A surface on which leucines and valines lie among acidic and basic side chains sets a binder two tasks at once: it has to cover the nonpolar groups, and it has to leave the neighbouring charges either paired or in water. The target here, a carrier domain-containing protein from Streptomyces, presented such a surface, and the binder was a nanobody. Both the structures and the effects on binding came from a computational model's assessment of the interface, not from measurement.

The target sequence, possibly a single domain of the protein, was: MAAQPFEKLDKEELRRTLADVIDVDATEIEEATDFVEELQVDSLLLLELVVVLEKKYQVKFTEQEMRTARTFSQARALLERKLAVSA

The starting nanobody was: EVQVVESGGGLVQPGGSLRLSCAASGFTFSIRVLVMGWYRQAPGNQHERVAIIGDDGRTRYPDSVKGRFTISRDNAKNTGYLQMNSLKSEDTAVYYCATHSLLDDGVFETYWGQGTQVTVSS

Residues were numbered sequentially along each chain, with no antibody numbering scheme. Each variant was made from, and compared with, the best design so far, called the template. All changes were in the binder, in its loops CDR1, CDR2 and CDR3. The starting nanobody could not be placed reliably on the target, so its contacts were unknown.

The first variant combined I52W and G54Y in CDR2 with H100Y in CDR3, putting large aromatic side chains at three positions with no known partners. It was predicted to bind more weakly. Its placement was also uncertain, and although the added bulk may have been hard to accommodate, no single change could be blamed.

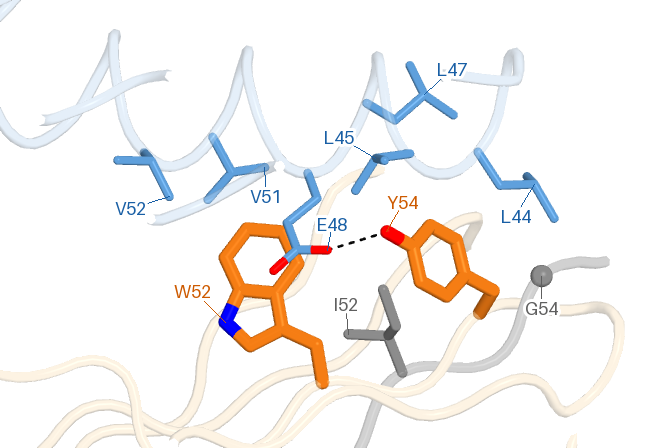
I52W and G54Y are shown with target L44, L45, L47, E48, V51 and V52, with old side chains gray, new ones orange and target residues blue. Throughout, dashed lines are the polar contacts of just the one model drawn; the text follows the consensus of the predictions, so the two can differ.

E109Q replaced a CDR3 carboxylate with an amide of nearly the same shape. Computed binding stayed about level, and the change was not kept. With the binder still lacking a settled position, the result said little about whether this charge could be useful.

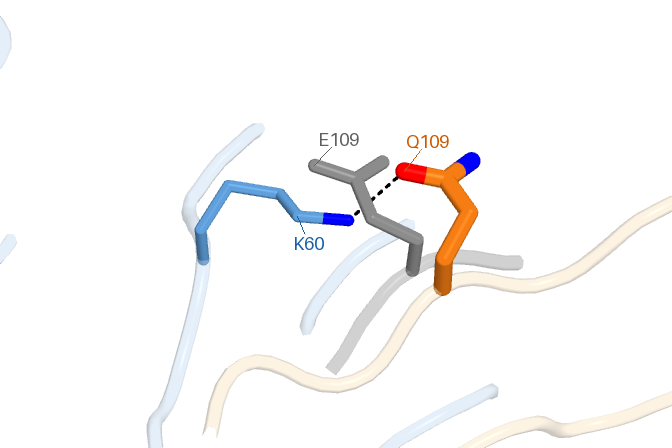
E109Q is shown with target K60.

The next variant altered all three loops: V35M lengthened a CDR1 side chain, G54F added a ring to CDR2, and L102D made a nonpolar CDR3 position acidic. The modelled interface deteriorated. No dependable contacts emerged to separate the effect of size from that of charge.

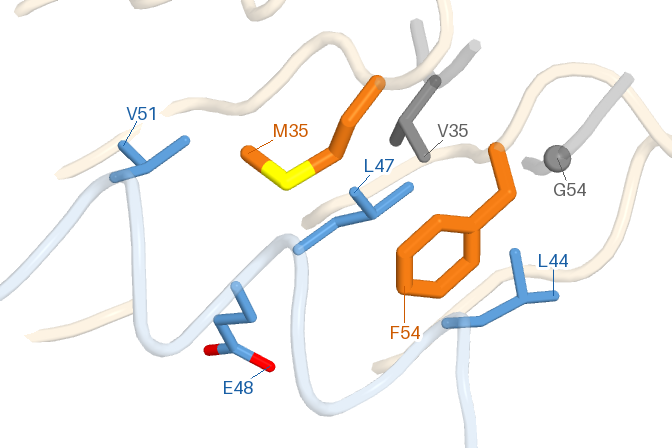
V35M and G54F are shown with target L44, L47, E48 and V51.

R58Y exchanged a flexible, positively charged CDR2 side chain, whose partners were unknown, for a phenol ring. This gave a poorer predicted binder. Its position on the target remained doubtful, so either the lost charge or the stiffer shape could have been responsible.

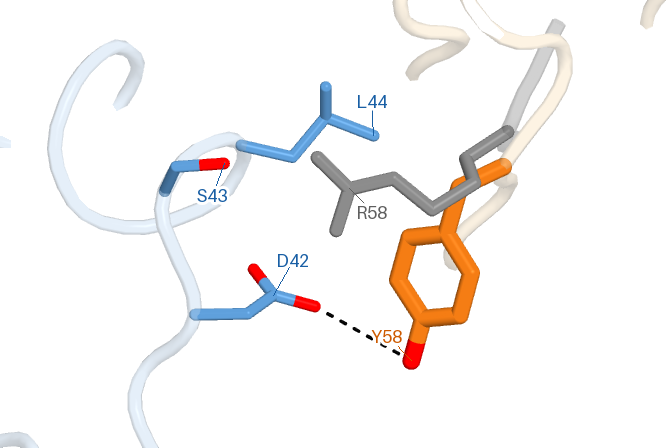
R58Y appears with target D42, S43 and L44.

G54V placed a branched side chain where CDR2 had none. Computed binding went down, again without a trustworthy placement. Tyrosine, phenylalanine and valine at this position had now all appeared in poorer predicted binders, suggesting that the loop needed the small size or backbone freedom of glycine.

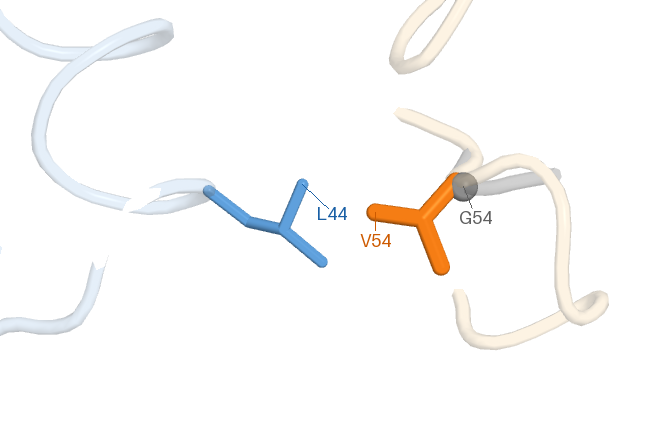
G54V is shown with target L44, with the old binder superimposed on the new pose.

R58E and R60H removed two arginines from CDR2, reversing one charge, while G106Q gave a CDR3 glycine a polar side chain. Together they were predicted to destabilize the complex. A less positive binder might have suited this acidic target less well, but no reliable contacts supported that reading.

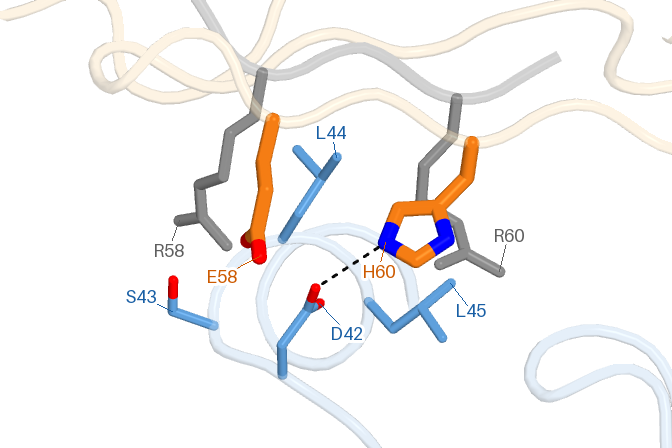
R60H and R58E are shown with target D42, S43, L44 and L45.

F108V shrank an aromatic CDR3 residue, as yet without an assigned partner, while keeping it nonpolar. The variant was predicted to bind more weakly. Although its binding geometry was unresolved, this isolated change suggested that the size or flat face of the ring mattered.

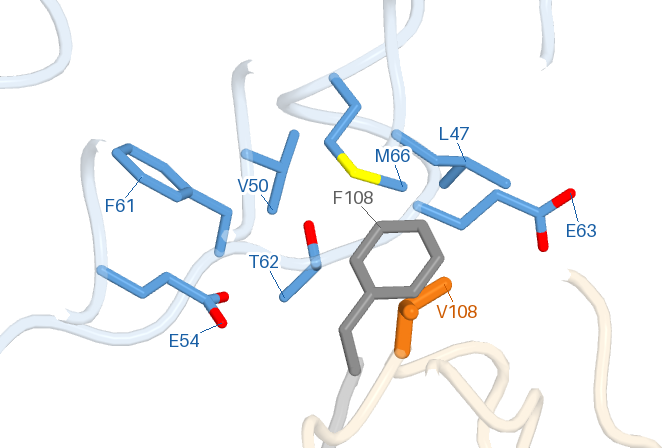
F108V is shown with target L47, V50, E54, F61, T62, E63 and M66.

Another variant joined I52Q and R58Y in CDR2 to E109L in CDR3, making one nonpolar position polar and removing two charges. The modelled interface deteriorated, and no contacts could be trusted. R58Y had been unfavorable alone, so the outcome did not establish a cost for either companion.

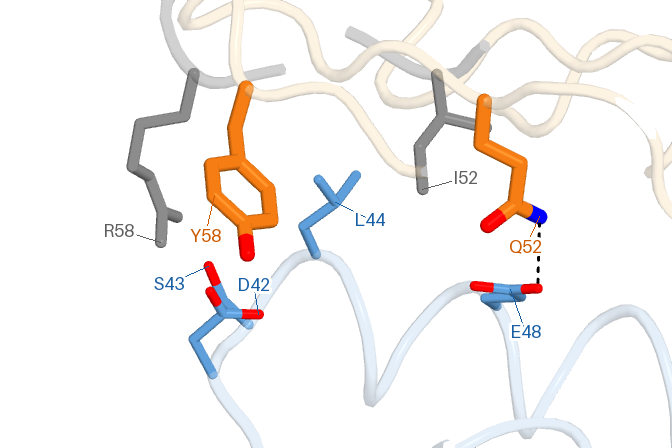
I52Q and R58Y appear with target D42, S43, L44 and E48.

R58Q with T110D neutralized the CDR2 arginine and added an acid to CDR3. Computed binding fell. The binder again had no clear placement; both changes made it more negative, which offered a possible reason without distinguishing between them.

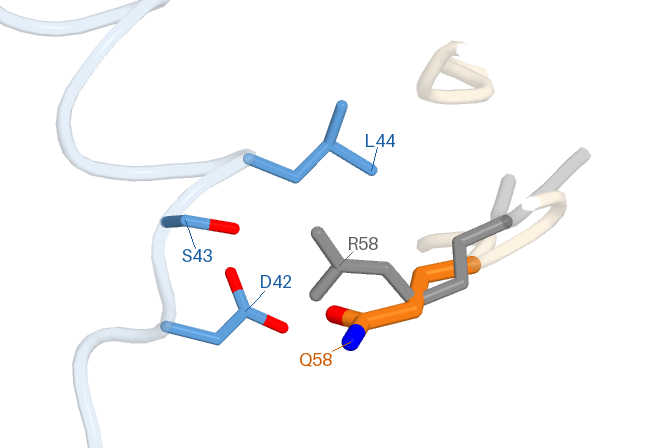
R58Q is shown with target D42, S43 and L44.

T110S removed a methyl group from the same CDR3 threonine, which had no known contact, and preserved its hydroxyl. Predicted binding was essentially unchanged, and the template stayed as it was. S110 only grazed target V51, consistent with a minor role for this position.

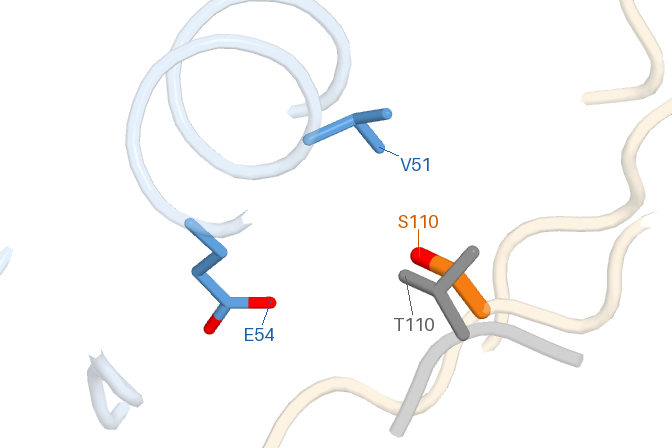
T110S is shown with target V51 and E54.

R58F put a wholly nonpolar ring in place of the CDR2 arginine. The result was a poorer predicted binder with no well-defined position. Since tyrosine had behaved likewise, an aromatic ring seemed ill suited here, with or without a hydroxyl.

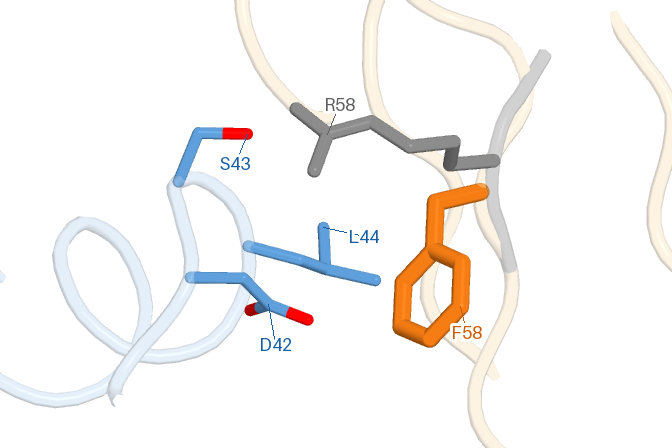
R58F appears with target D42, S43 and L44.

D55N converted a CDR2 acid with no established partner into its amide. The modelled interface neither improved nor deteriorated appreciably, and the change was dropped. Placement remained uncertain, but removing a negative charge was apparently not enough in itself to help.

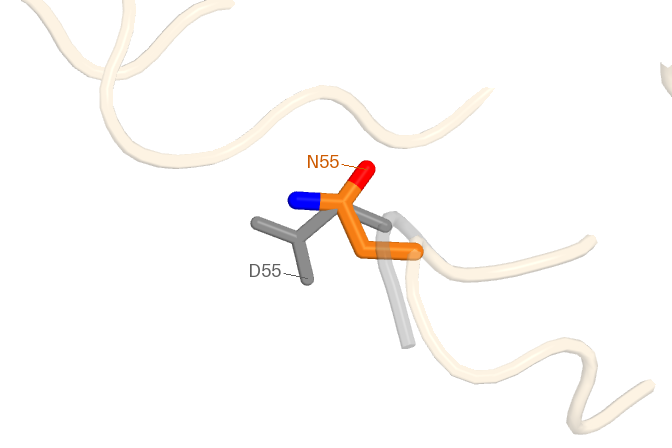
D55N is shown with no target residue close enough to be drawn.

R58N shortened and neutralized the CDR2 arginine, while in CDR3 S101A removed a hydroxyl and T110D added a carboxylate. The combination was predicted to destabilize the complex. It echoed the earlier pairing of R58Q with T110D, and likewise yielded no contacts that explained the loss.

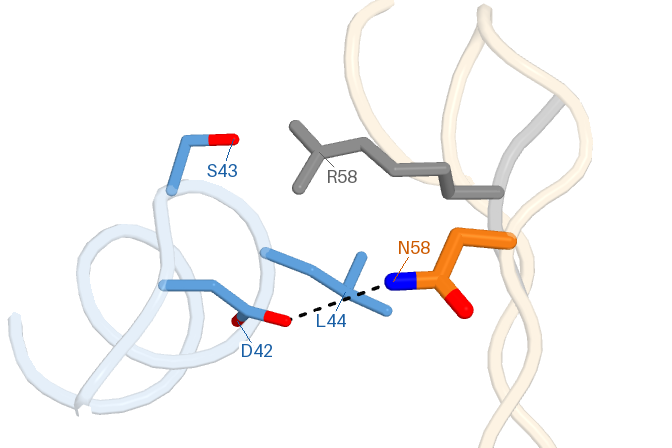
R58N is shown with target D42, S43 and L44.

R58Q was then paired with V107D, which turned a small nonpolar CDR3 residue into an acid. Computed binding went down. Once more an arginine had been lost and an aspartate gained, although without a credible placement an electrostatic explanation remained a guess.

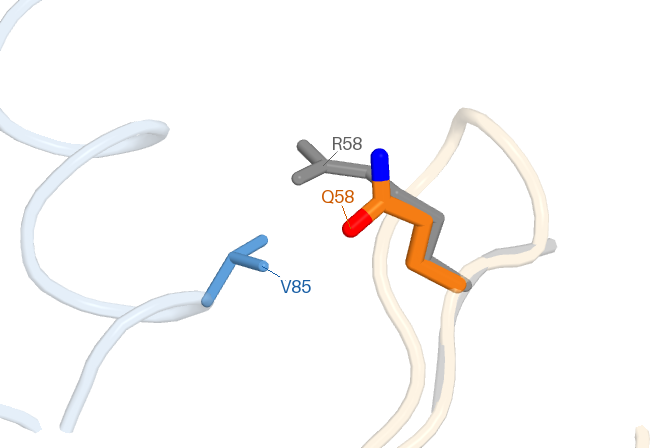
R58Q is shown with target V85, with the old binder superimposed on the new pose.

V107R gave that CDR3 position, whose contacts were unknown, a long basic side chain. The variant was predicted to bind about as well as the template and was not retained. Extra reach and a positive charge here did not settle the binder on the target.

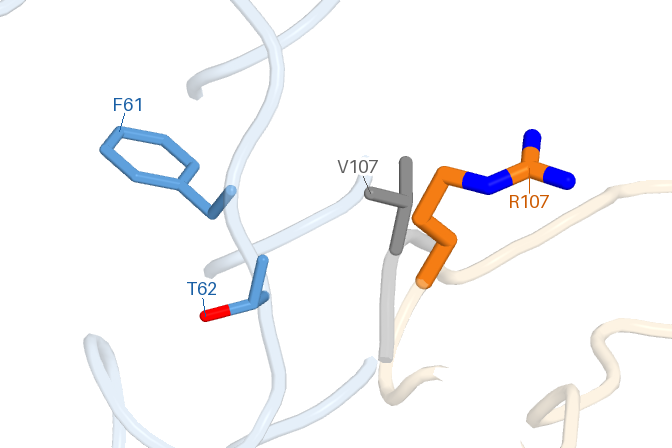
V107R appears with target F61 and T62.

V107Y replaced the same valine with an aromatic residue. The modelled interface improved, and this variant succeeded the starting nanobody as the template. The binder now had a defined position, with Y107 resting against target K60, F61 and T62. A broad ring could plausibly cover this target loop better than a short valine, and with less loss of flexibility than arginine.

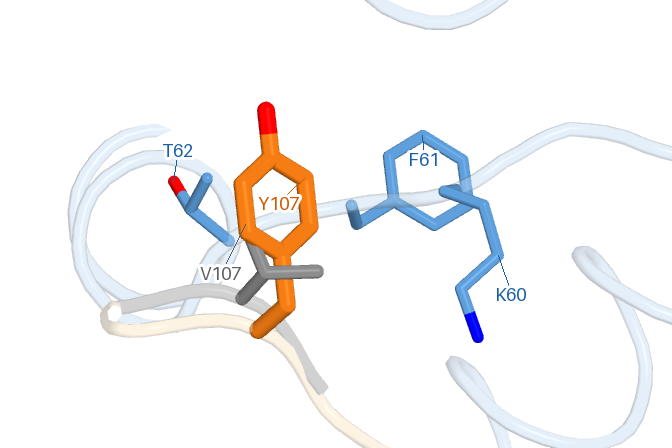
V107Y is shown with target K60, F61 and T62.

On the template carrying Y107, F29S in CDR1 was combined with R60Y in CDR2. Binder F29 had made no consistent target contact, whereas R60 had lain against target L44 and L45. The variant was predicted to bind more tightly, and both changes were carried forward.

S29 also lacked a steady partner. Y60 packed against target L45 and formed a hydrogen bond to target D23. The nanobody framework gained contacts too: Y39 packed against target E48 and hydrogen-bonded to it, and R49 made a hydrogen bond to the backbone of target V21. Tyrosine probably suited this border between nonpolar and acidic residues by offering a ring to one and a hydroxyl to the other, but its effect was not separated from that of F29S.

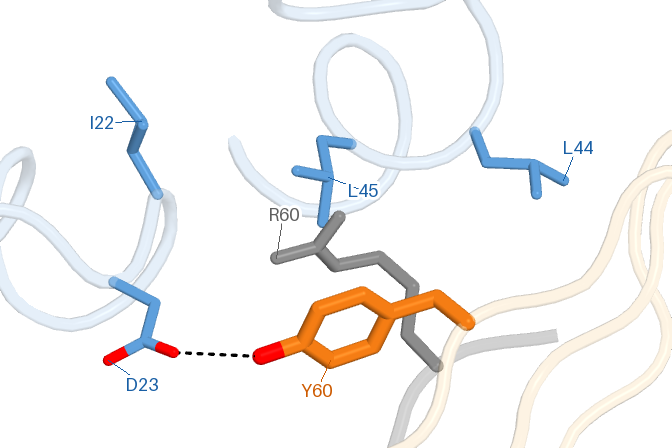
R60Y is shown with target I22, D23, L44 and L45.

The following variant brought together V35G in CDR1 with H100F and Y107L in CDR3. In the template, V35 had touched target L44 and L47, H100 had packed against target L47 and V51 while hydrogen-bonding to E48, and Y107 had covered target K60, F61 and T62. Computed binding went up, and all three changes entered the template.

G35 had no persistent contact, F100 kept L47 and V51 without the hydrogen bond, and L107 touched only K60. Elsewhere, binder H47 gained packing against target K55, as did binder R58 against target D42. The hydrogen bond from binder Y60 moved from target D23 to D42, and binder Y39 lost its packing against target E48. Because each changed position gave up contacts, the benefit may have come from a resettling of the whole interface, or from phenylalanine matching the leucine and valine better than polar histidine had. None of the changes could be credited alone.

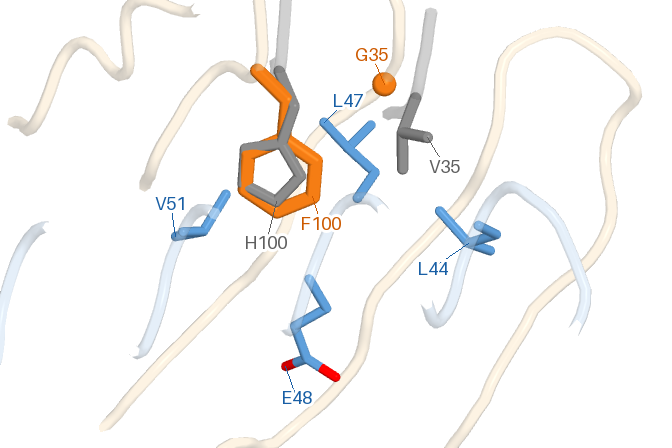
H100F and V35G are shown with target L44, L47, E48 and V51.

R58Q was made by itself on this template, in which R58 packed against target D42 and formed a salt bridge with it. Predicted binding held roughly steady, and the template kept its arginine. Q58 lay against target L44 instead. That packing may have offset the lost ion pair, or the pair may have been worth little, as is common for salt bridges exposed to water. The result also cautioned against blaming R58Q for the earlier combinations that contained it, although those had a different template.

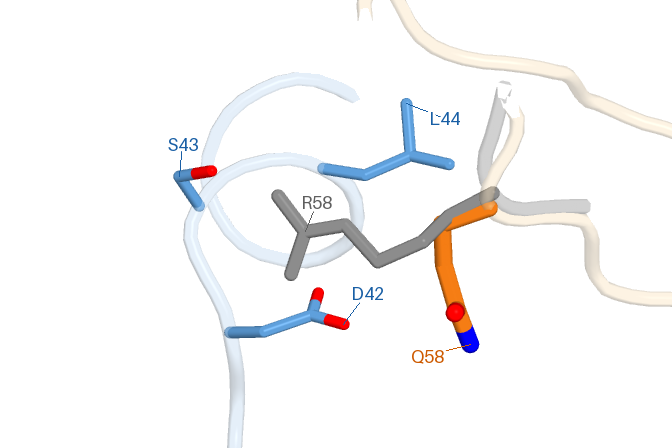
R58Q appears with target D42, S43 and L44.

The best design overall therefore carried F29S, V35G, R60Y, H100F and V107L, the last reached by way of tyrosine. It was a far better predicted binder than the starting nanobody, and its interface was modelled with confidence.

Its sequence was: EVQVVESGGGLVQPGGSLRLSCAASGFTSSIRVLGMGWYRQAPGNQHERVAIIGDDGRTYYPDSVKGRFTISRDNAKNTGYLQMNSLKSEDTAVYYCATFSLLDDGLFETYWGQGTQVTVSS

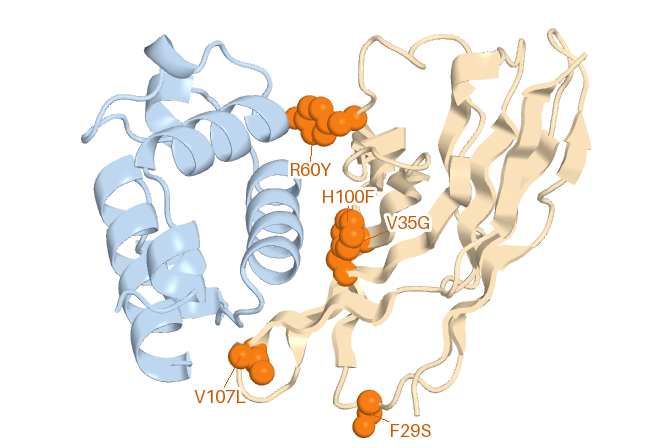
The whole final complex is shown with the target pale blue, the binder pale orange and the side chains that differ from the start as orange spheres.

Taken together, the predictions favored a binder that covered the target's helical leucines and valines with nonpolar side chains. Binder F108 reached target L47, V50, F61, T62, E63 and M66, and the outcome with valine argued for keeping a large ring there. Binder F100 covered target L47 and V51, supported by binder L34 against L47 and I52 against L44 and E48. Along the neighbouring target loop, CDR3 formed main-chain hydrogen bonds from F108 to target F61 and from G106 to target E63. Binder position 107 was best served by a sizeable uncharged side chain: tyrosine helped on its own, and leucine worked in combination.

Around this core, the favored design gave the target's charges partners. Binder Y60 spanned the boundary between target L44 and L45 and the acidic D42, which also paired with binder R58. Framework Y39 and R49 supplied a hydrogen bond and a salt bridge to target E48, binder E109 paired with target K60, and binder H47 and W112 packed against target K55. Most of these roles rested on modelled contacts and were not isolated by single changes.

The predictions argued against shrinking F108, replacing G54 with a bulkier residue, or putting an aromatic ring at binder position 58, where arginine or, in the finished interface, glutamine served. New acidic residues in the binder's loops appeared only in poorer predicted binders, though always alongside other changes. What the predictions favored was close nonpolar packing at the centre of the site, with polar or charged side chains placed where they could meet the charges at its edge.